# A nanobody against a pectinesterase inhibitor domain

The surface covered by this nanobody was a helical face of a pectinesterase inhibitor domain-containing protein from Pentapetalae. It was largely polar, with serines, threonines, a glutamine and several aspartates set among hydrophobic side chains. All structures and binding outcomes described here came from computational prediction, and none was measured.

Target sequence: MISIRLIRYNVTDTRCNVKILLKDKNLDPYVRRCLMDCFELYSDAITSIKLAMKSYNTKKFYDANIQISSIMDAATTCEDGFKEKDDVVSPLTKKNEITFQLSAVTLSVMNLIKNNV

Starting nanobody: QVKLEESGGGLVQAGGSLRLSCAASGRTSRIFLMGWFRQTPGKERELVAAIRWKDGSTHYADSVKGRFTISRDNAKSTVYLQMNSLKPEDTAVYYCAALRIASGGYYWGPGTQVTVSS

Numbering runs sequentially along each chain and follows no antibody scheme. In the starting CDR1, R30 formed salt bridges with target D37 and E40 and lay against L41, F32 covered target S69, S70 and D73, and L33 met target I66. In CDR3, I101 rested on target L41, D73 and A74, while the backbone at A102 and G104 supplied hydrogen bonds. Binder L47 and H59 leaned on target Y62, and binder E44 paired with target K60. Each mutant was made from, and compared with, the best design so far, called the reference. Substitutions always refer to the binder.

(1) R52L+H59F was predicted to bind far more loosely than the starting design. In CDR2, H59 had touched target Y62, whereas R52 had no lasting partner. The mutant could not be placed reliably on the target. Making two polar side chains hydrophobic may have suited this face poorly, but their effects could not be separated.

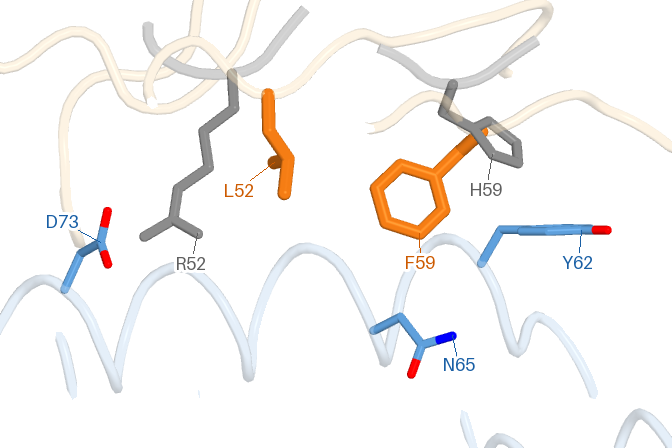
R52L+H59F near target Y62, N65 and D73, with old side chains in gray, new ones in orange and target residues in blue. In every panel, a dashed line is a polar contact in that particular model; the description keeps to bonds found in a majority of the models.

(2) For F32Q+G104S, the computed direction of binding was downward, and no dependable pose emerged. Glutamine removed the ring that had covered target S69, S70 and D73. Serine added a side chain where the glycine backbone had hydrogen-bonded to target S48 and Q67. Either lost packing in CDR1 or crowding in CDR3 could have been responsible.

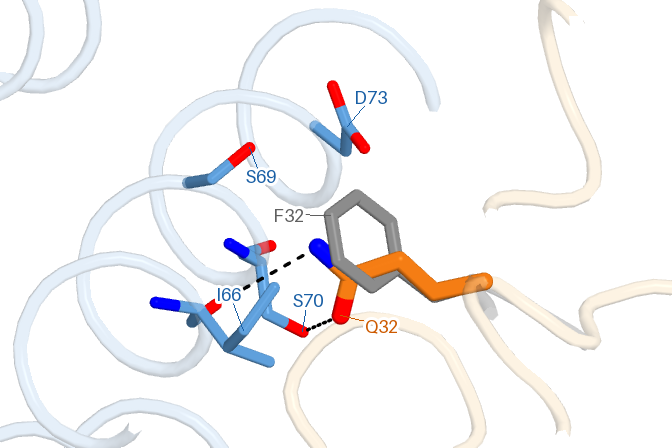
F32Q beside target I66, S69, S70 and D73.

(3) According to the model, G104T+Y106F probably impaired recognition of the target. Binder Y106 had only grazed target I66, so suspicion fell more naturally on the branched threonine, which could have hindered the backbone's approach to target S48 and Q67. That remained an inference, since the pose was uncertain and G104 had again been changed alongside another residue.

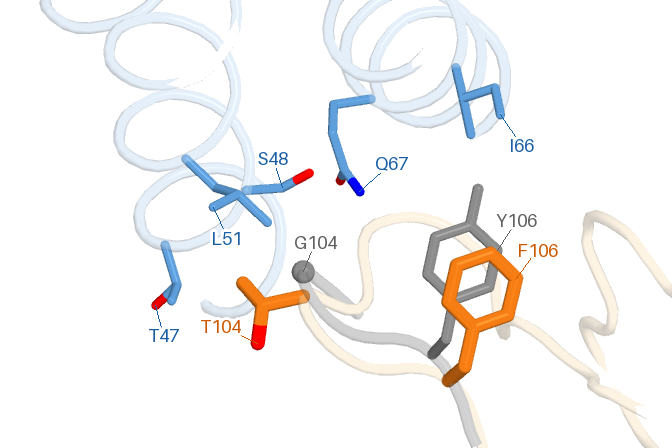
G104T+Y106F with target T47, S48, L51, I66 and Q67.

(4) A102H stood out as much looser than the reference in the prediction. The alanine had fitted against target D44 and A45, with its backbone hydrogen-bonded to target S48 and S70. With histidine there was no convincing placement, most likely because an imidazole ring needed more room than this close approach allowed. The starting design remained the reference.

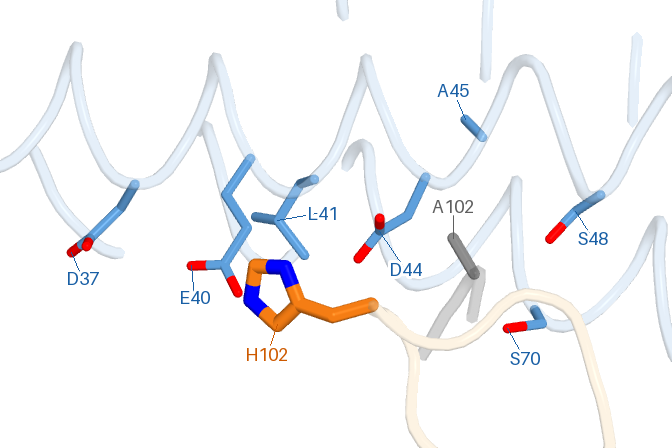
A102H laid onto the reference pose, among target L41, D44, A45, S48 and S70.

(5) With K54L+L99Y, predicted binding moved upward, and the mutant became the reference. In CDR3, L99 had only brushed target I66 and Q67, whereas the tyrosine lay against Q67 and S70 and hydrogen-bonded to S48. Binder A102 gave up its own bond to that serine, and binder F32 gained contact with target I66. In CDR2, K54 had skimmed target T76 and D80, and the leucine found no steady partner. The tyrosine's reach and hydroxyl offered the more visible explanation, although neither substitution was tested alone.

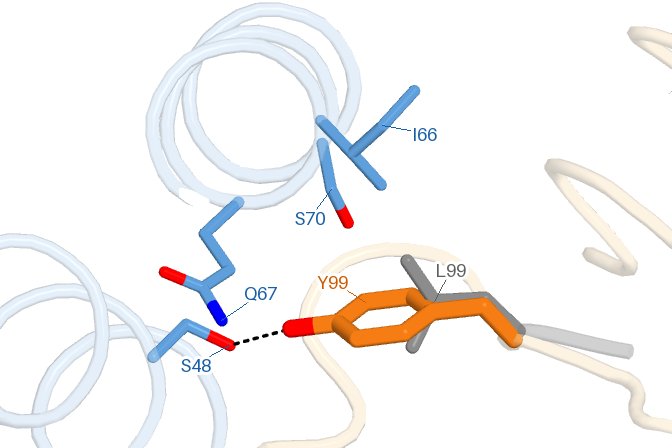
L99Y beside target S48, I66, Q67 and S70.

(6) The model suggested that W53R severely impaired recognition. This CDR2 tryptophan had made no persistent contact with the target, yet the mutant had no reliable pose, so direct contacts did not explain the result. The large ring may have supported the shape of the binder's own loops.

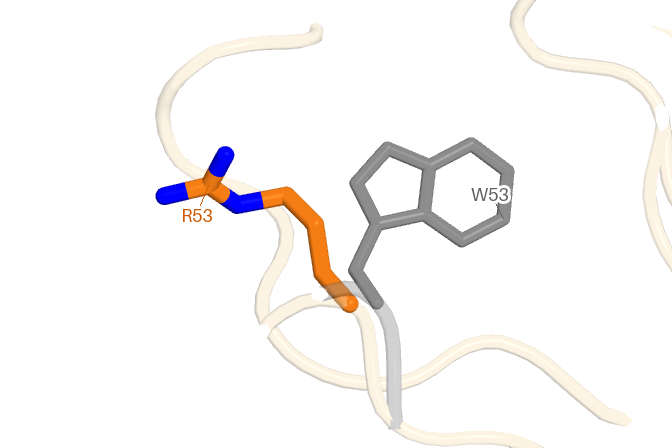
W53R laid onto the reference pose, with no target residue near enough to be drawn.

(7) R52Y+W53R was flagged as probably far looser than the reference, with no settled pose in the prediction. Binder R52 had only a glancing contact with target S69, and W53 had no regular partner. Because W53R had already been so costly alone, this pair said little about the tyrosine.

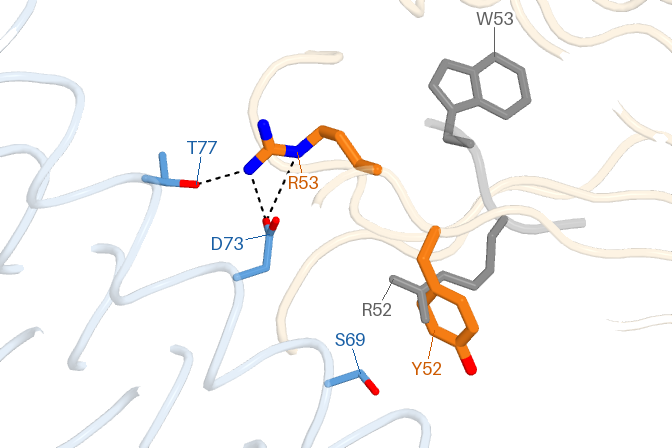
R52Y+W53R with target S69, D73 and T77.

(8) For R52Y alone, computed binding went sharply downward, and the binder's position was again uncertain. The arginine therefore mattered in its own right, more than its faint contact with target S69 could explain. A long, positive side chain may have been useful near acidic target D73, which would also fit the earlier result with leucine.

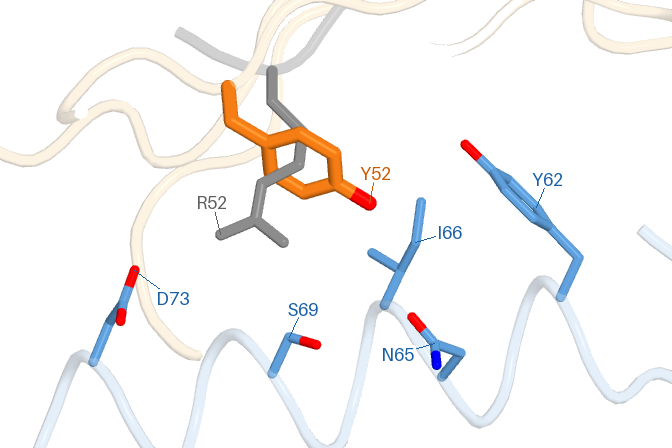
R52Y near target Y62, N65, I66, S69 and D73.

(9) By the model's account, Y99R+S103P probably enhanced recognition, and both substitutions were carried forward. S103 had hardly reached target D44 and S48, but the proline nestled against D44, T47 and S48, with a backbone hydrogen bond to Q67. R99 traded the tyrosine's contacts for packing against target I66. Elsewhere, binder R52 gained a salt bridge to target D73, and binder L54 settled onto target D73 and T76. Binder L33 left target I66, and binder L47 and H59 left target Y62. Proline may have stiffened CDR3 in a useful shape, though this pair alone could not assign the credit.

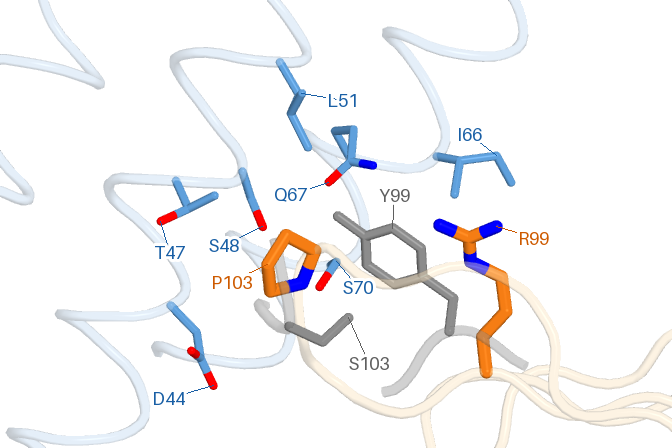
Y99R+S103P with target D44, T47, S48, I66, Q67 and S70.

(10) R52Y+P103E came out far looser in the prediction, and the binder adopted a different pose. In place of the arginine's salt bridge to target D73, the tyrosine lay against target Y62, D63, I66 and V117 and hydrogen-bonded to D63. The glutamate kept none of the proline's contacts and merely grazed target L51. Removing a positive charge and adding a negative one plausibly suited this acidic face badly, whatever the tyrosine found elsewhere.

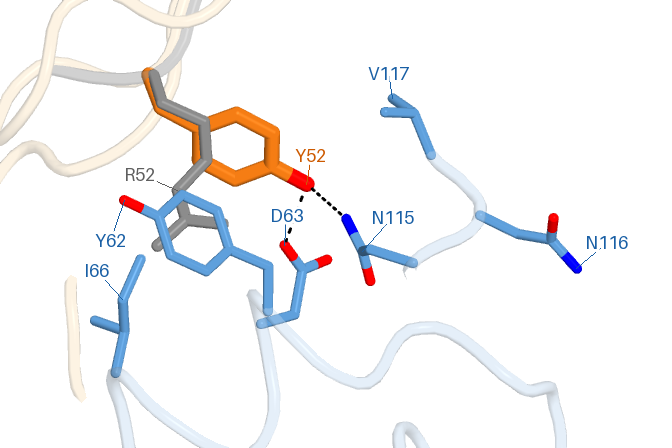
R52Y with the reference binder laid onto the mutant's pose, near target Y62, D63, I66 and V117.

(11) The expected direction for F32Q+L54T+P103S was steeply downward, and no trustworthy pose was found. Each CDR lost a nonpolar side chain used in packing: F32 on target S69, S70 and D73, L54 on target D73 and T76, and P103 on target D44, T47 and S48. A polar surface did not necessarily reward polar replacements, perhaps because close fit mattered more, but the individual costs were unresolved.

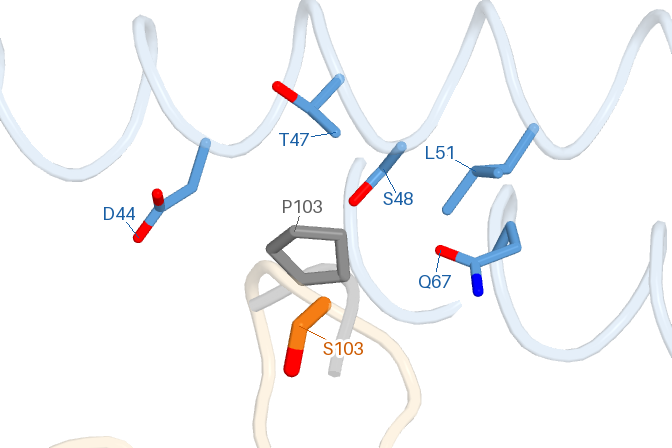
P103S laid onto the reference pose, beside target D44, T47, S48, L51 and Q67.

(12) As modelled, R30K+R52K+L54I greatly impaired recognition, conservative though it looked. R30 had paired with target D37 and E40, R52 had paired with target D73, and L54 had rested on target D73 and T76. The mutant could not be positioned with confidence. Lysine kept the charge but lacked arginine's reach and broad hydrogen-bonding group, and isoleucine moved the branch closer to the backbone. Which difference mattered was left open.

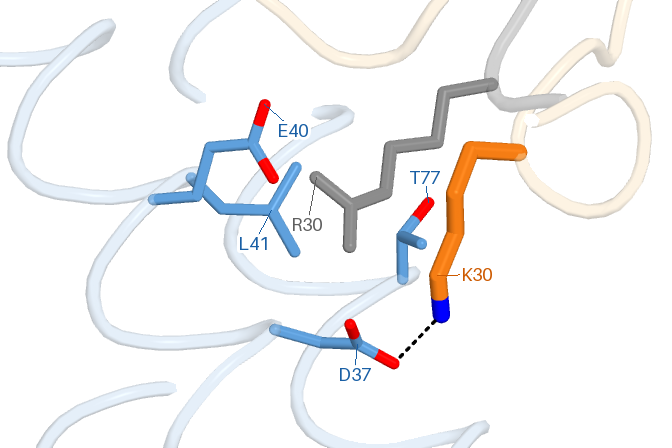
R30K with target D37, E40, L41 and T77.

(13) A102G was predicted to bind more tightly, and it became the reference. By this stage the alanine had only marginal contact with target D44, S48, Q67 and S70. Glycine made a backbone hydrogen bond to target S70, while neighbouring P103 lost its packing against target S48. Removing the methyl group presumably let the main chain approach the helix more closely, consistent with the poor result for histidine here.

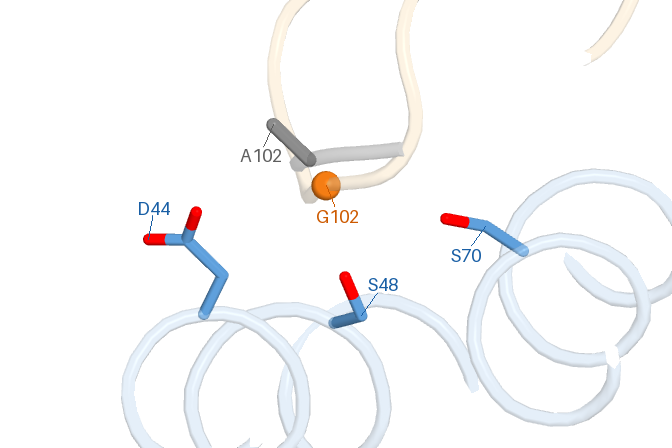
A102G beside target D44, S48 and S70.

(14) With R52Y+P103S, modelled binding fell a long way, and the pose was unresolved. The pair removed both the charge that had engaged target D73 and the ring that had rested on target D44 and T47. R52Y had been damaging alone in an earlier reference, so the serine's share could not be judged here.

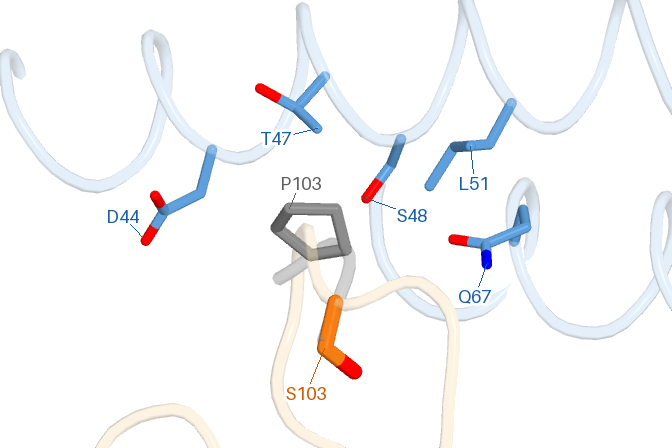
P103S near target D44, T47, S48, L51 and Q67.

(15) In the model, L54I+G102F badly weakened recognition and left no credible pose. Phenylalanine put a bulky ring where the glycine backbone had bonded to target S70, and crowding there would fit the results with histidine, alanine and glycine. Isoleucine might also have disturbed the packing against target D73 and T76.

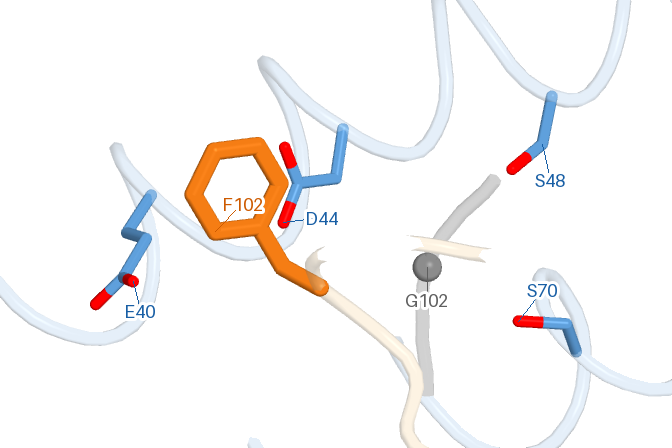
G102F laid onto the reference pose, among target E40, D44, S48 and S70.

(16) P103S alone was computed to be far looser than the reference. Serine retained the backbone hydrogen bond to target Q67 but lost the proline's packing against D44 and T47. The backbone bond of binder G102 switched from target S70 to S48, and binder I101 exchanged target L41 for S70. Binder F32 lost touch with target S69, which gained a hydrogen bond from binder R52. This isolated the value of the proline, whose ring probably both filled space and held the loop in register.

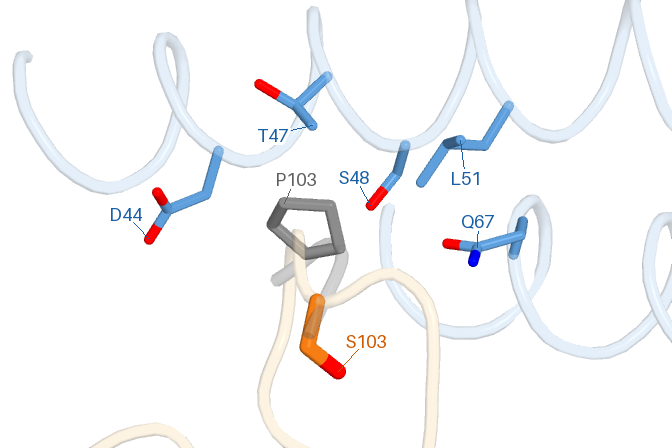
P103S with target D44, T47, S48, L51 and Q67.

(17) For R30K+F32H+H59I, the predicted direction was upward, and all three substitutions were kept. Histidine preserved ring packing on target S69, S70 and D73, reached I66, and hydrogen-bonded to S69 and the backbone of S70. K30 gave up the arginine's contacts with target D37, E40 and L41 and lay against T77, while binder I101 also left target L41. Position 59 had no stable contact before or after. A ring able to hydrogen-bond was an appealing explanation on this serine-rich patch, but its contribution was not isolated.

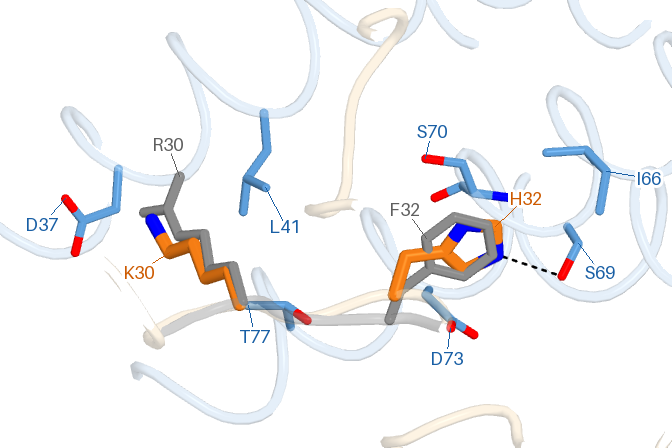
R30K+F32H with target D37, L41, I66, S69, S70, D73 and T77.

The best design overall was mutant 17, which carried R30K+F32H+K54L+H59I+L99R+A102G+S103P relative to the start. It was predicted to bind far better than the starting nanobody, and its interface was modelled with confidence.

Final nanobody: QVKLEESGGGLVQAGGSLRLSCAASGRTSKIHLMGWFRQTPGKERELVAAIRWLDGSTIYADSVKGRFTISRDNAKSTVYLQMNSLKPEDTAVYYCAARRIGPGGYYWGPGTQVTVSS

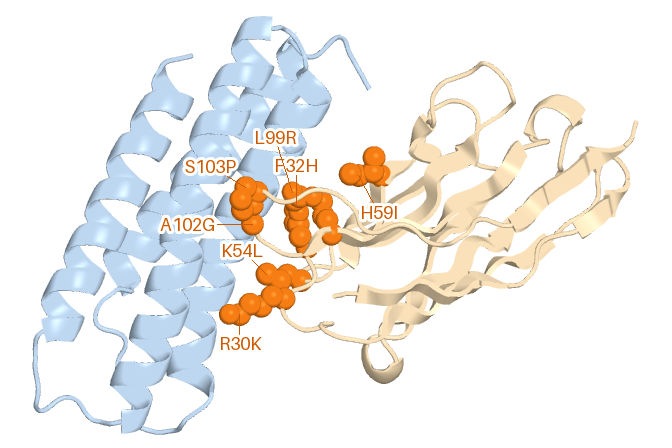
The final complex, with the target in pale blue, the binder in pale orange and side chains that differ from the start as orange spheres.

Taken together, the predictions favored a compact CDR3 tip lying close against the helices. Glycine at 102 offered its backbone to target S70, and proline at 103 fitted against target D44, T47 and S48 while bonding through its backbone to Q67. Single substitutions supported both choices. Nearby, binder I101 covered target D73 and A74, and binder R99 and L33 met target I66 in the final complex.

Around target S69 and D73, the predictions favored arginine at binder position 52, which ended up hydrogen-bonded to the serine and salt-bridged to the aspartate. On the weaker evidence of combined substitutions, they also favored a ring at 32, with histidine adding hydrogen bonds, and leucine at 54 against target D73 and T76. The original contacts with target D37, E40 and Y62 appeared dispensable. The changes to avoid, as modelled, were bulk at 102, loss of the proline at 103, replacement of R52, arginine in place of W53 despite its lack of steady contact, and probably any enlargement of G104.